# Fitting a helical minibinder to an Aeromonas head decoration protein

This site on the Aeromonas head decoration protein poses a mixed chemical problem: aromatic and aliphatic side chains lie among charged and polar ones, across strands and loops. A binder has to cover the greasy parts without stripping water from charges it cannot pair.

Target sequence: MKLATQARSRHDVLQYAIDDVWAVKTINFPAGLPIDLITGDAVDPATMTKVTGTSTSCVVVADPVKAGSKYVVVFDKLVGLISSQISGASAAGTTKALELLAQNQFIRLV

Starting minibinder, 93 residues: SHLRRRLARIFERLGERIADPIRRGRKEEVRRVAARFLRANGLAAQRAVVLVAVLSAHEATGTAEARLRRIRRVLRALPRFFAAREDWQRRHQ

Predicted starting complex, target first:
């Protein structure tokens, strides 16, 4: 089964970056990612699983990546992210993700 | 917005204040001068974001003049970044 948008791009979620140098970063995950991720997935960076209603931290995936990969590229600092394009594990997870991102002084939701 | 215009004036002055340390590649002086300037202008809460933006752009360029141009561009963009939180909060109240 193929996803409807196999190559979801950063522009689907990134509205602007103040400086491209800091817009994204790579998180190393030597154990291997537990799940496939696409641009806009909100994940807990400690586990690389999608944010739930009880999560306490959140990053947003910038580049699609397959389970088993030892790294992932996420949005980092000084970016404006389109809130309607961000999703957690569930409706409650999405709400929590947006709450956590709104508290992050280096990110703006648009 | 009123906030955006006020910030634009302040960040223009910040750019003028740090131009010489930027040309000389004195990153720690840029940090100290910027932090003091932001505090003096009532922007202590915004300090971390402004310093990351300015110092990150400083490290990303090769020549002194390129660093200066990049940092000026960053400073012109920051008012929009700060105003966006106010806009988003209004839409979600």
């Amino acid at each position: 089964m193929k996803l409807a948008t196999q190559a979801r791009s950063r522009h689907d979620v990134l509205q602007y970056a103040i400086d491209d140098v800091w817009a994204v970063k790579t998180i190393n995950f030597p154990a291997g990612l537990p799940i496939d991720l696409i641009t806009g997935d909100a994940v807990d960076p400690a586990t690389m699983t999608k944010v739930t209603g009880t999560s306490t931290s959140c990053v947003v995936v910038a580049d699609p990546v397959k389970a088993g990969s030892k790294y992932v590229v996420v949005f980092d600092k000084l970016v404006g992210l389109i809130s309607s394009q961000i999703s957690g594990a569930s409706a409650a997870g999405t709400t929590k993700a947006l709450e956590l991102l709104a508290q992050n002084q280096f990110i703006r939701l648009v | 917005s009123h906030l955006r215009r006020r910030l634009a004036r302040i960040f223009e002055r910040l750019g003028e204040r740090i131009a010489d340390p930027i040309r000389r590649g004195r990153k720690e002086e840029v940090r100290r001068v910027a932090a003091r300037f932001l505090r003096a202008n009532g922007l202590a809460a915004q300090r971390a974001v402004v310093l990351v933006a300015v110092l990150s752009a400083h490290e990303a360029t090769g020549t002194a003049e390129a660093r200066l141009r990049r940092i000026r561009r960053v400073l012109r963009a920051l008012p929009r970044f700060f105003a966006a939180r106010e806009d988003w909060q209004r839409r979600h109240q």

All structures and binding outcomes here were computed by a predictive model rather than measured.

At the start, binder helix 3 laid V49 and V52 against target F106, and S56 against target W22. On helix 4, R70 paired with target D19, F81 sat among target Y16, I18, L78, F106, I107 and R108, and W88 covered the target's C-terminal end. Each candidate was made from, and compared with, the best design so far, called the parent sequence. Residues belong to the binder unless marked as the target's.

## F81W and W88L

Predicted affinity decreased sharply with F81W and W88L. W81 kept its neighbours and reached target V79, but lost the backbone hydrogen bond to target R108. L88 gave up the tryptophan's packing against target A102, L109 and V110. Either change could have been responsible.

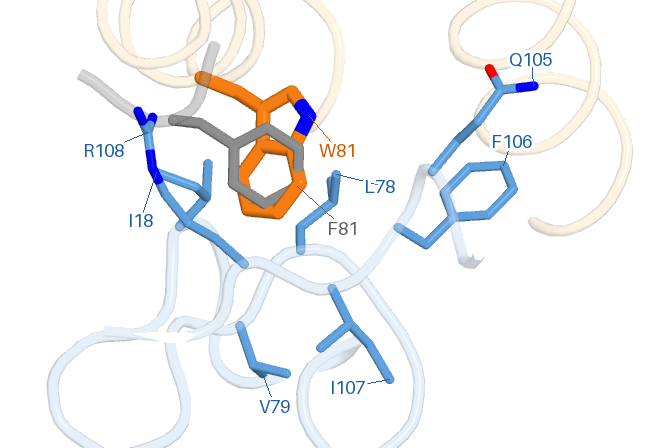
F81W beside target I18, L78, F106 and R108, with the old side chain gray, the new one orange and target residues blue. Throughout, dashed lines are the polar contacts of just the one model drawn; a bond that most other predictions lack is treated as absent in the text.

## V52A and L68P

V52A with L68P was predicted to diminish binding. Valine had rested against target F106, which alanine only grazed. Position 68 made no lasting target contact either way, though proline may have disturbed helix 4.

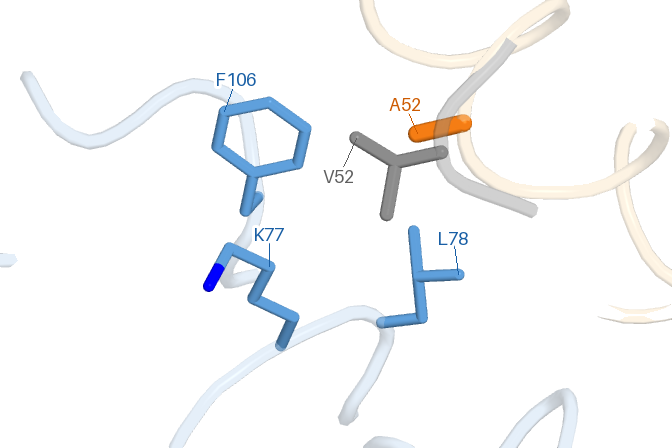
V52A near target K77, L78 and F106.

## A48M and V74M

A48M and V74M lowered predicted affinity. M48 stayed as marginal as the alanine, while M74 kept target I18 and added D19. Elsewhere, R85 lost its hydrogen bond to the target N104 backbone. These small shifts offer no clear explanation.

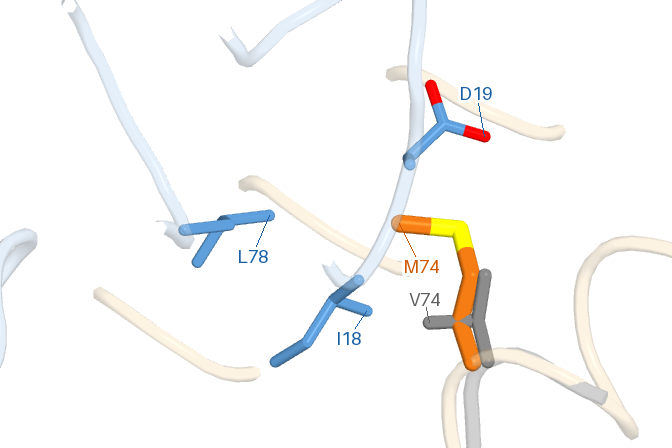
V74M with target I18, D19 and L78.

## V49W and S56W

A large drop in predicted affinity followed V49W and S56W, and the binder could not be placed reliably. V49 had fitted against target Q105 and F106, and S56 had hydrogen-bonded to target W22. Two indoles probably overcrowded this face of helix 3.

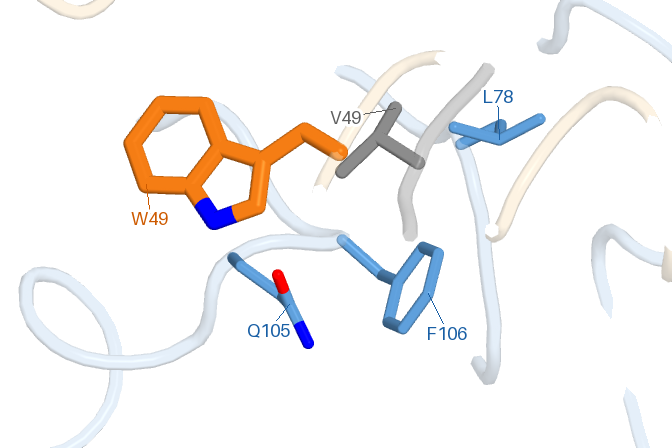
V49W near target L78, Q105 and F106.

## S56W and A77V

Pairing S56W with A77V was predicted to diminish binding greatly, leaving no trustworthy bound arrangement. Both changes enlarged small residues that already touched the target, at its W22 and I18 respectively, so crowding is again plausible.

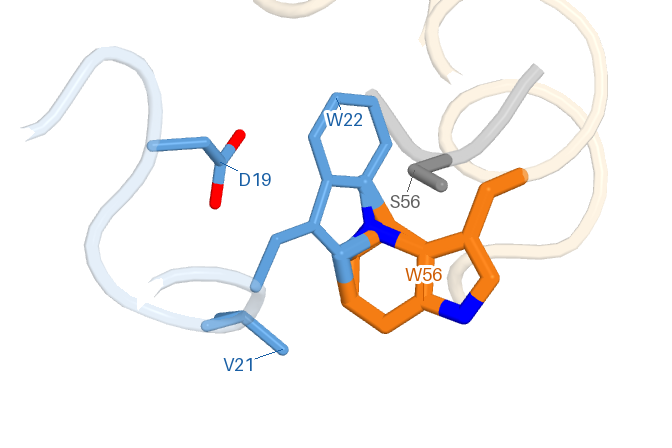
S56W beside target D19, V21 and W22.

## S56R and W88Y

Predicted affinity increased with S56R and W88Y. R56 still lay against target W22, hydrogen-bonded to its backbone, and reached target D76 for a salt bridge despite the nearby positive target K77. Y88 retained target L109 and V110 while trading target A102 for S83. Arginine's flexible reach may have helped, but neither change was tested alone. Both entered the parent sequence.

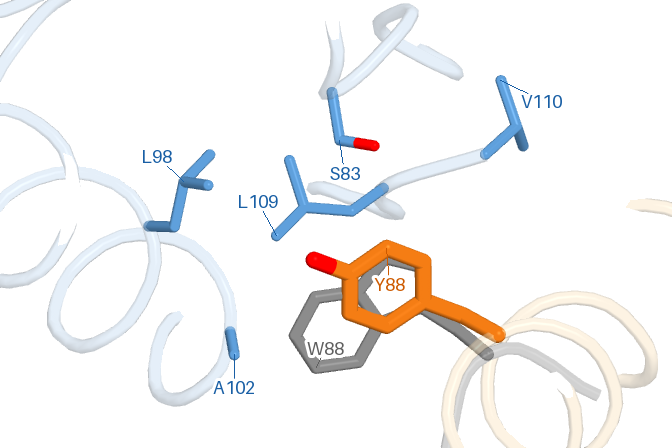
W88Y among target S83, A102, L109 and V110.

## A48L, R56Y, R80F and F81W

Together, A48L, R56Y, R80F and F81W cut predicted affinity steeply. L48 gained packing against target F106, but Y56 could not keep the salt bridge. F80 lost the arginine's hydrogen bond to target Q15 and its contact with target Y16. W81 again lacked the backbone bond to target R108, suggesting that the larger ring fitted less well.

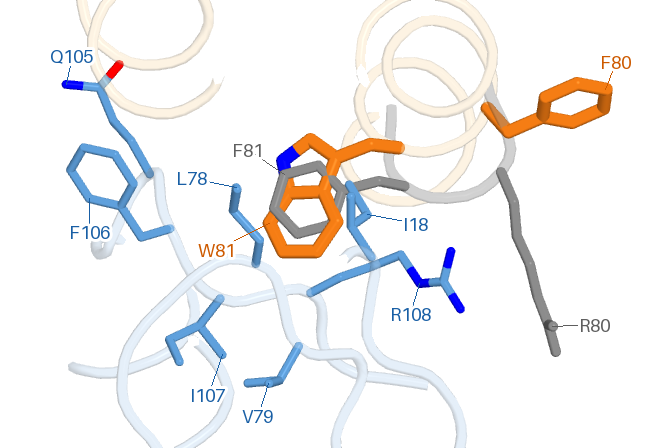
F81W and R80F with target I18, L78, F106 and R108.

## A45H, V52G, A57Y and R80I

The candidate carrying A45H, V52G, A57Y and R80I had far lower predicted affinity and no dependable placement. Glycine removed a side chain that had covered target F106, isoleucine could not hydrogen-bond to target Q15, and rings replaced two alanines at the rim. Any of these might have hurt.

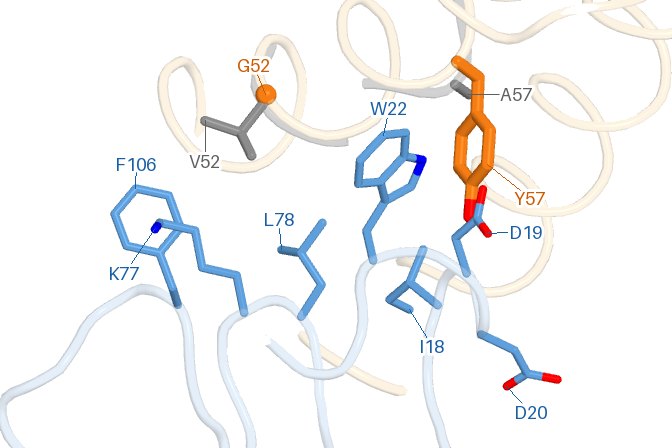
A57Y and V52G laid onto the parent sequence's pose, near target D19, W22 and F106.

## V52D, V74R, F81M and Y88I

V52D, V74R, F81M and Y88I were predicted to weaken binding severely, and no convincing complex emerged. Charges replaced the valines facing target F106 and I18, and two interface rings disappeared. Burying unpaired charges is costly, which likely compounded the lost aromatic packing.

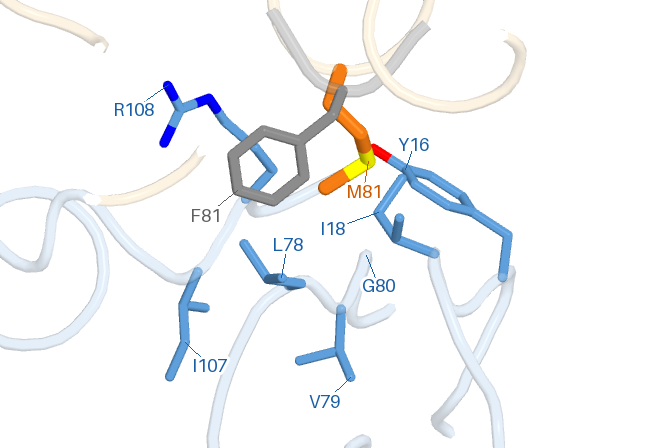
F81M laid onto the parent sequence's pose, among target Y16, I18, L78 and I107.

## A48L, R56W, R70A and R80P

Predicted affinity fell heavily with A48L, R56W, R70A and R80P, leaving the binding geometry uncertain. The changes removed the partners of target D76, D19 and Q15, and the proline may have kinked helix 4 right beside F81.

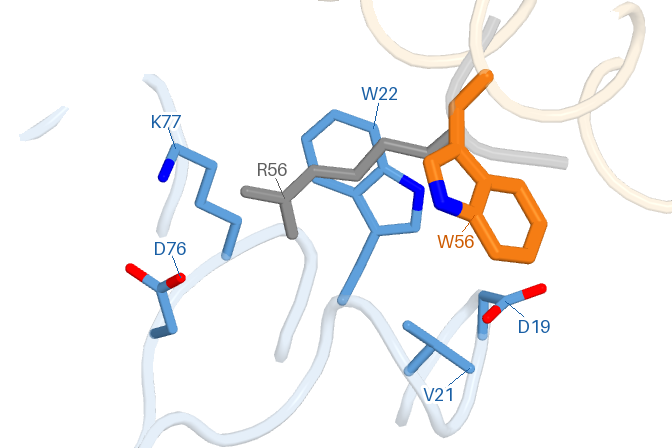
R56W near target W22, D76 and K77.

## R70D, L78M, A84L and R85K

R70D, L78M, A84L and R85K brought a large decrease in predicted affinity. M78 kept target I18 and L84 added packing, but D70 lost the salt bridge to target D19, which it would tend to repel. K85 lost the hydrogen bond to the target A102 backbone, and R56 parted from target D76. The extra nonpolar contact apparently could not offset these polar losses.

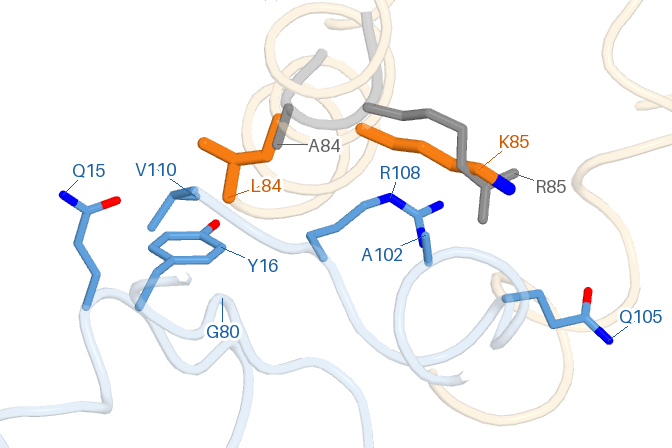
A84L and R85K beside target Y16, A102, R108 and V110.

## R56W, R73Y, R80W and R85S

With R56W, R73Y, R80W and R85S, predicted binding was much weaker. Y73 and S85 found hydrogen bonds to the target backbone at I18 and L109. However, W56 gave up the salt bridge, and W80 lost target Q15 and merely brushed target Y16. Every candidate with an aromatic residue at 56 fared badly, though always alongside other changes.

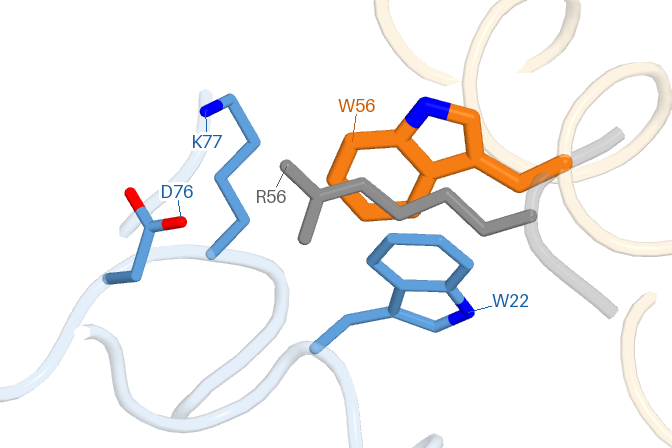
R56W with target W22, D76 and K77.

## V74T and A84D

V74T and A84D left predicted affinity essentially unchanged. Threonine, similar to valine in shape, kept the contact with target I18. Where alanine had touched only target R108, D84 also hydrogen-bonded to target Y16 and reached target V110. Meanwhile R80 released target Q15 and Y88 released target V110, perhaps cancelling the gain. Neither change was kept.

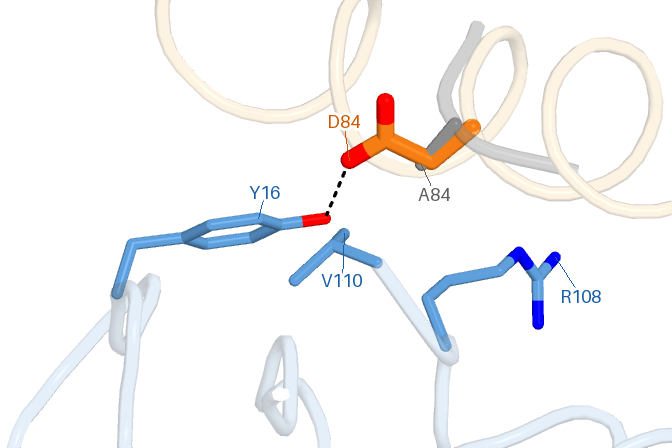
A84D beside target Y16, R108 and V110.

## A48E, R56L, G62P and A84D

A48E, R56L, G62P and A84D were predicted to boost binding. E48 turned a marginal position into a hydrogen bond with target Q105 and packing against target F106. L56 lost the salt bridge but stayed against target W22, without placing a positive charge near target K77. D84 again bonded to target Y16, and its charge plausibly suited the adjacent target R108. P62 had no lasting target contact but may have stiffened its loop. The credit cannot be divided, and all four joined the parent sequence.

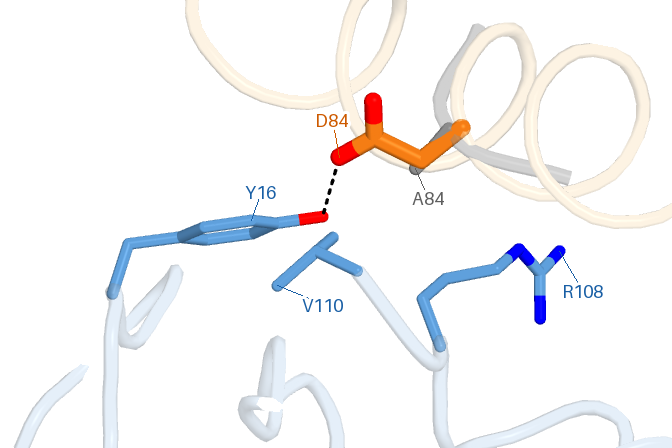
A84D in this candidate, with target Y16, R108 and V110.

## V49I, R80V, F82Q and R91A

Predicted affinity dropped steeply with V49I, R80V, F82Q and R91A, and the model found no reliable placement. F82 and R91 had only skimmed the target, whereas V49 had rested on target Q105 and F106, and R80 on target Y16. Disturbing those closer contacts is one possible cause.

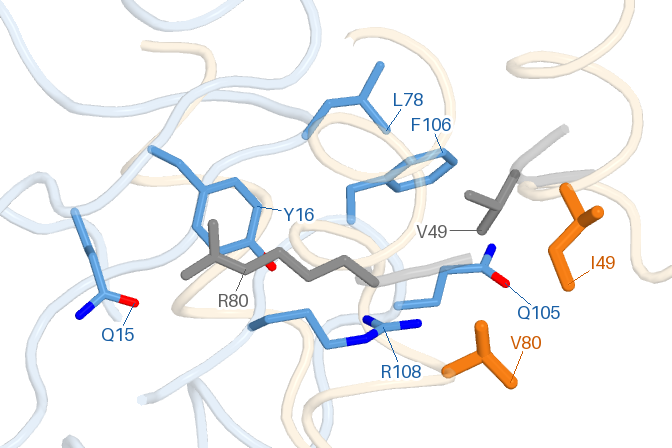
V49I and R80V laid onto the parent sequence's pose, near target Y16, Q105 and F106.

## G15F and K27R

G15F and K27R made no appreciable difference to predicted affinity. These positions, on helices 1 and 2, did not engage the target steadily before or after, and the parent sequence stood.

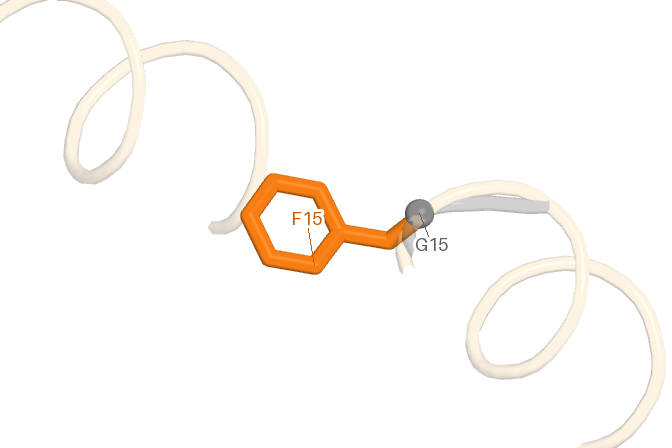
G15F, with no target residue near enough to draw.

## E29A, R36E, L56S and D84A

E29A, R36E, L56S and D84A decreased predicted affinity. S56 still touched target W22, but A84 lost the hydrogen bond to target Y16, and F81 also slipped off that ring, although Y88 regained target S83 and V110. The reversions at 56 and 84 are the likelier cause, but indirect effects from the helix 2 changes, which lay outside the interface, cannot be excluded.

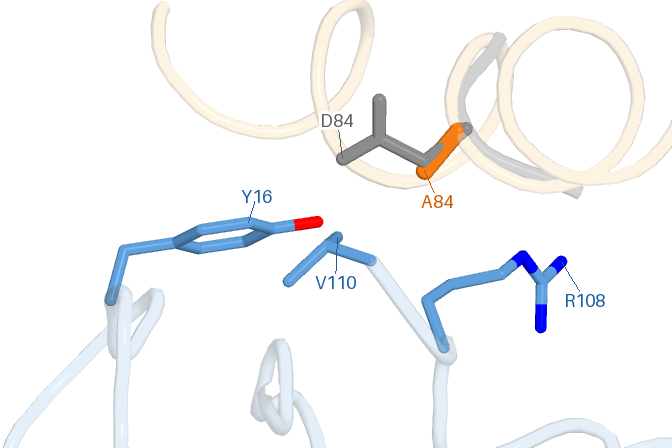
D84A near target Y16, R108 and V110.

## The resulting design: A48E, S56L, G62P, A84D and W88Y

The best design was the candidate that added A48E, R56L, G62P and A84D while retaining the earlier W88Y. Its predicted affinity was far above that of the start, and its interface was modelled with confidence.

Final sequence: SHLRRRLARIFERLGERIADPIRRGRKEEVRRVAARFLRANGLAAQREVVLVAVLLAHEATPTAEARLRRIRRVLRALPRFFADREDYQRRHQ

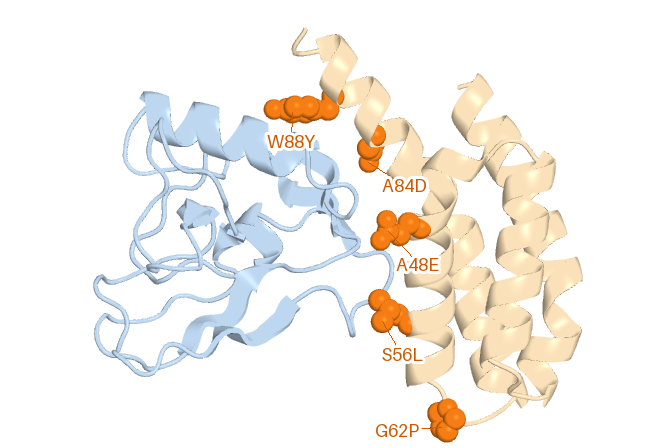
The final complex, with the target pale blue, the binder pale orange and side chains that differ from the start as orange spheres.

## What this target wants from a binder

The predictions favored a closely fitted nonpolar centre: phenylalanine at 81, valines at 49 and 52 against target F106, and compact residues at 74 and 77 against target I18. Leucine or arginine at 56 suited target W22, and the leading designs kept an aromatic residue at 88 against target L109.

Around that centre, they favored matched polar partners: R70 for target D19, E48 for target Q105, D84 for target Y16, and R85 for the target backbone near N104, with R80 lying against target Y16.

They disfavored aromatics at 56, replacement of F81 or R80, shrinking or charging V52, loss of the R70 salt bridge, and proline within helix 4. Because every candidate combined changes, the patterns that recurred deserve the most trust.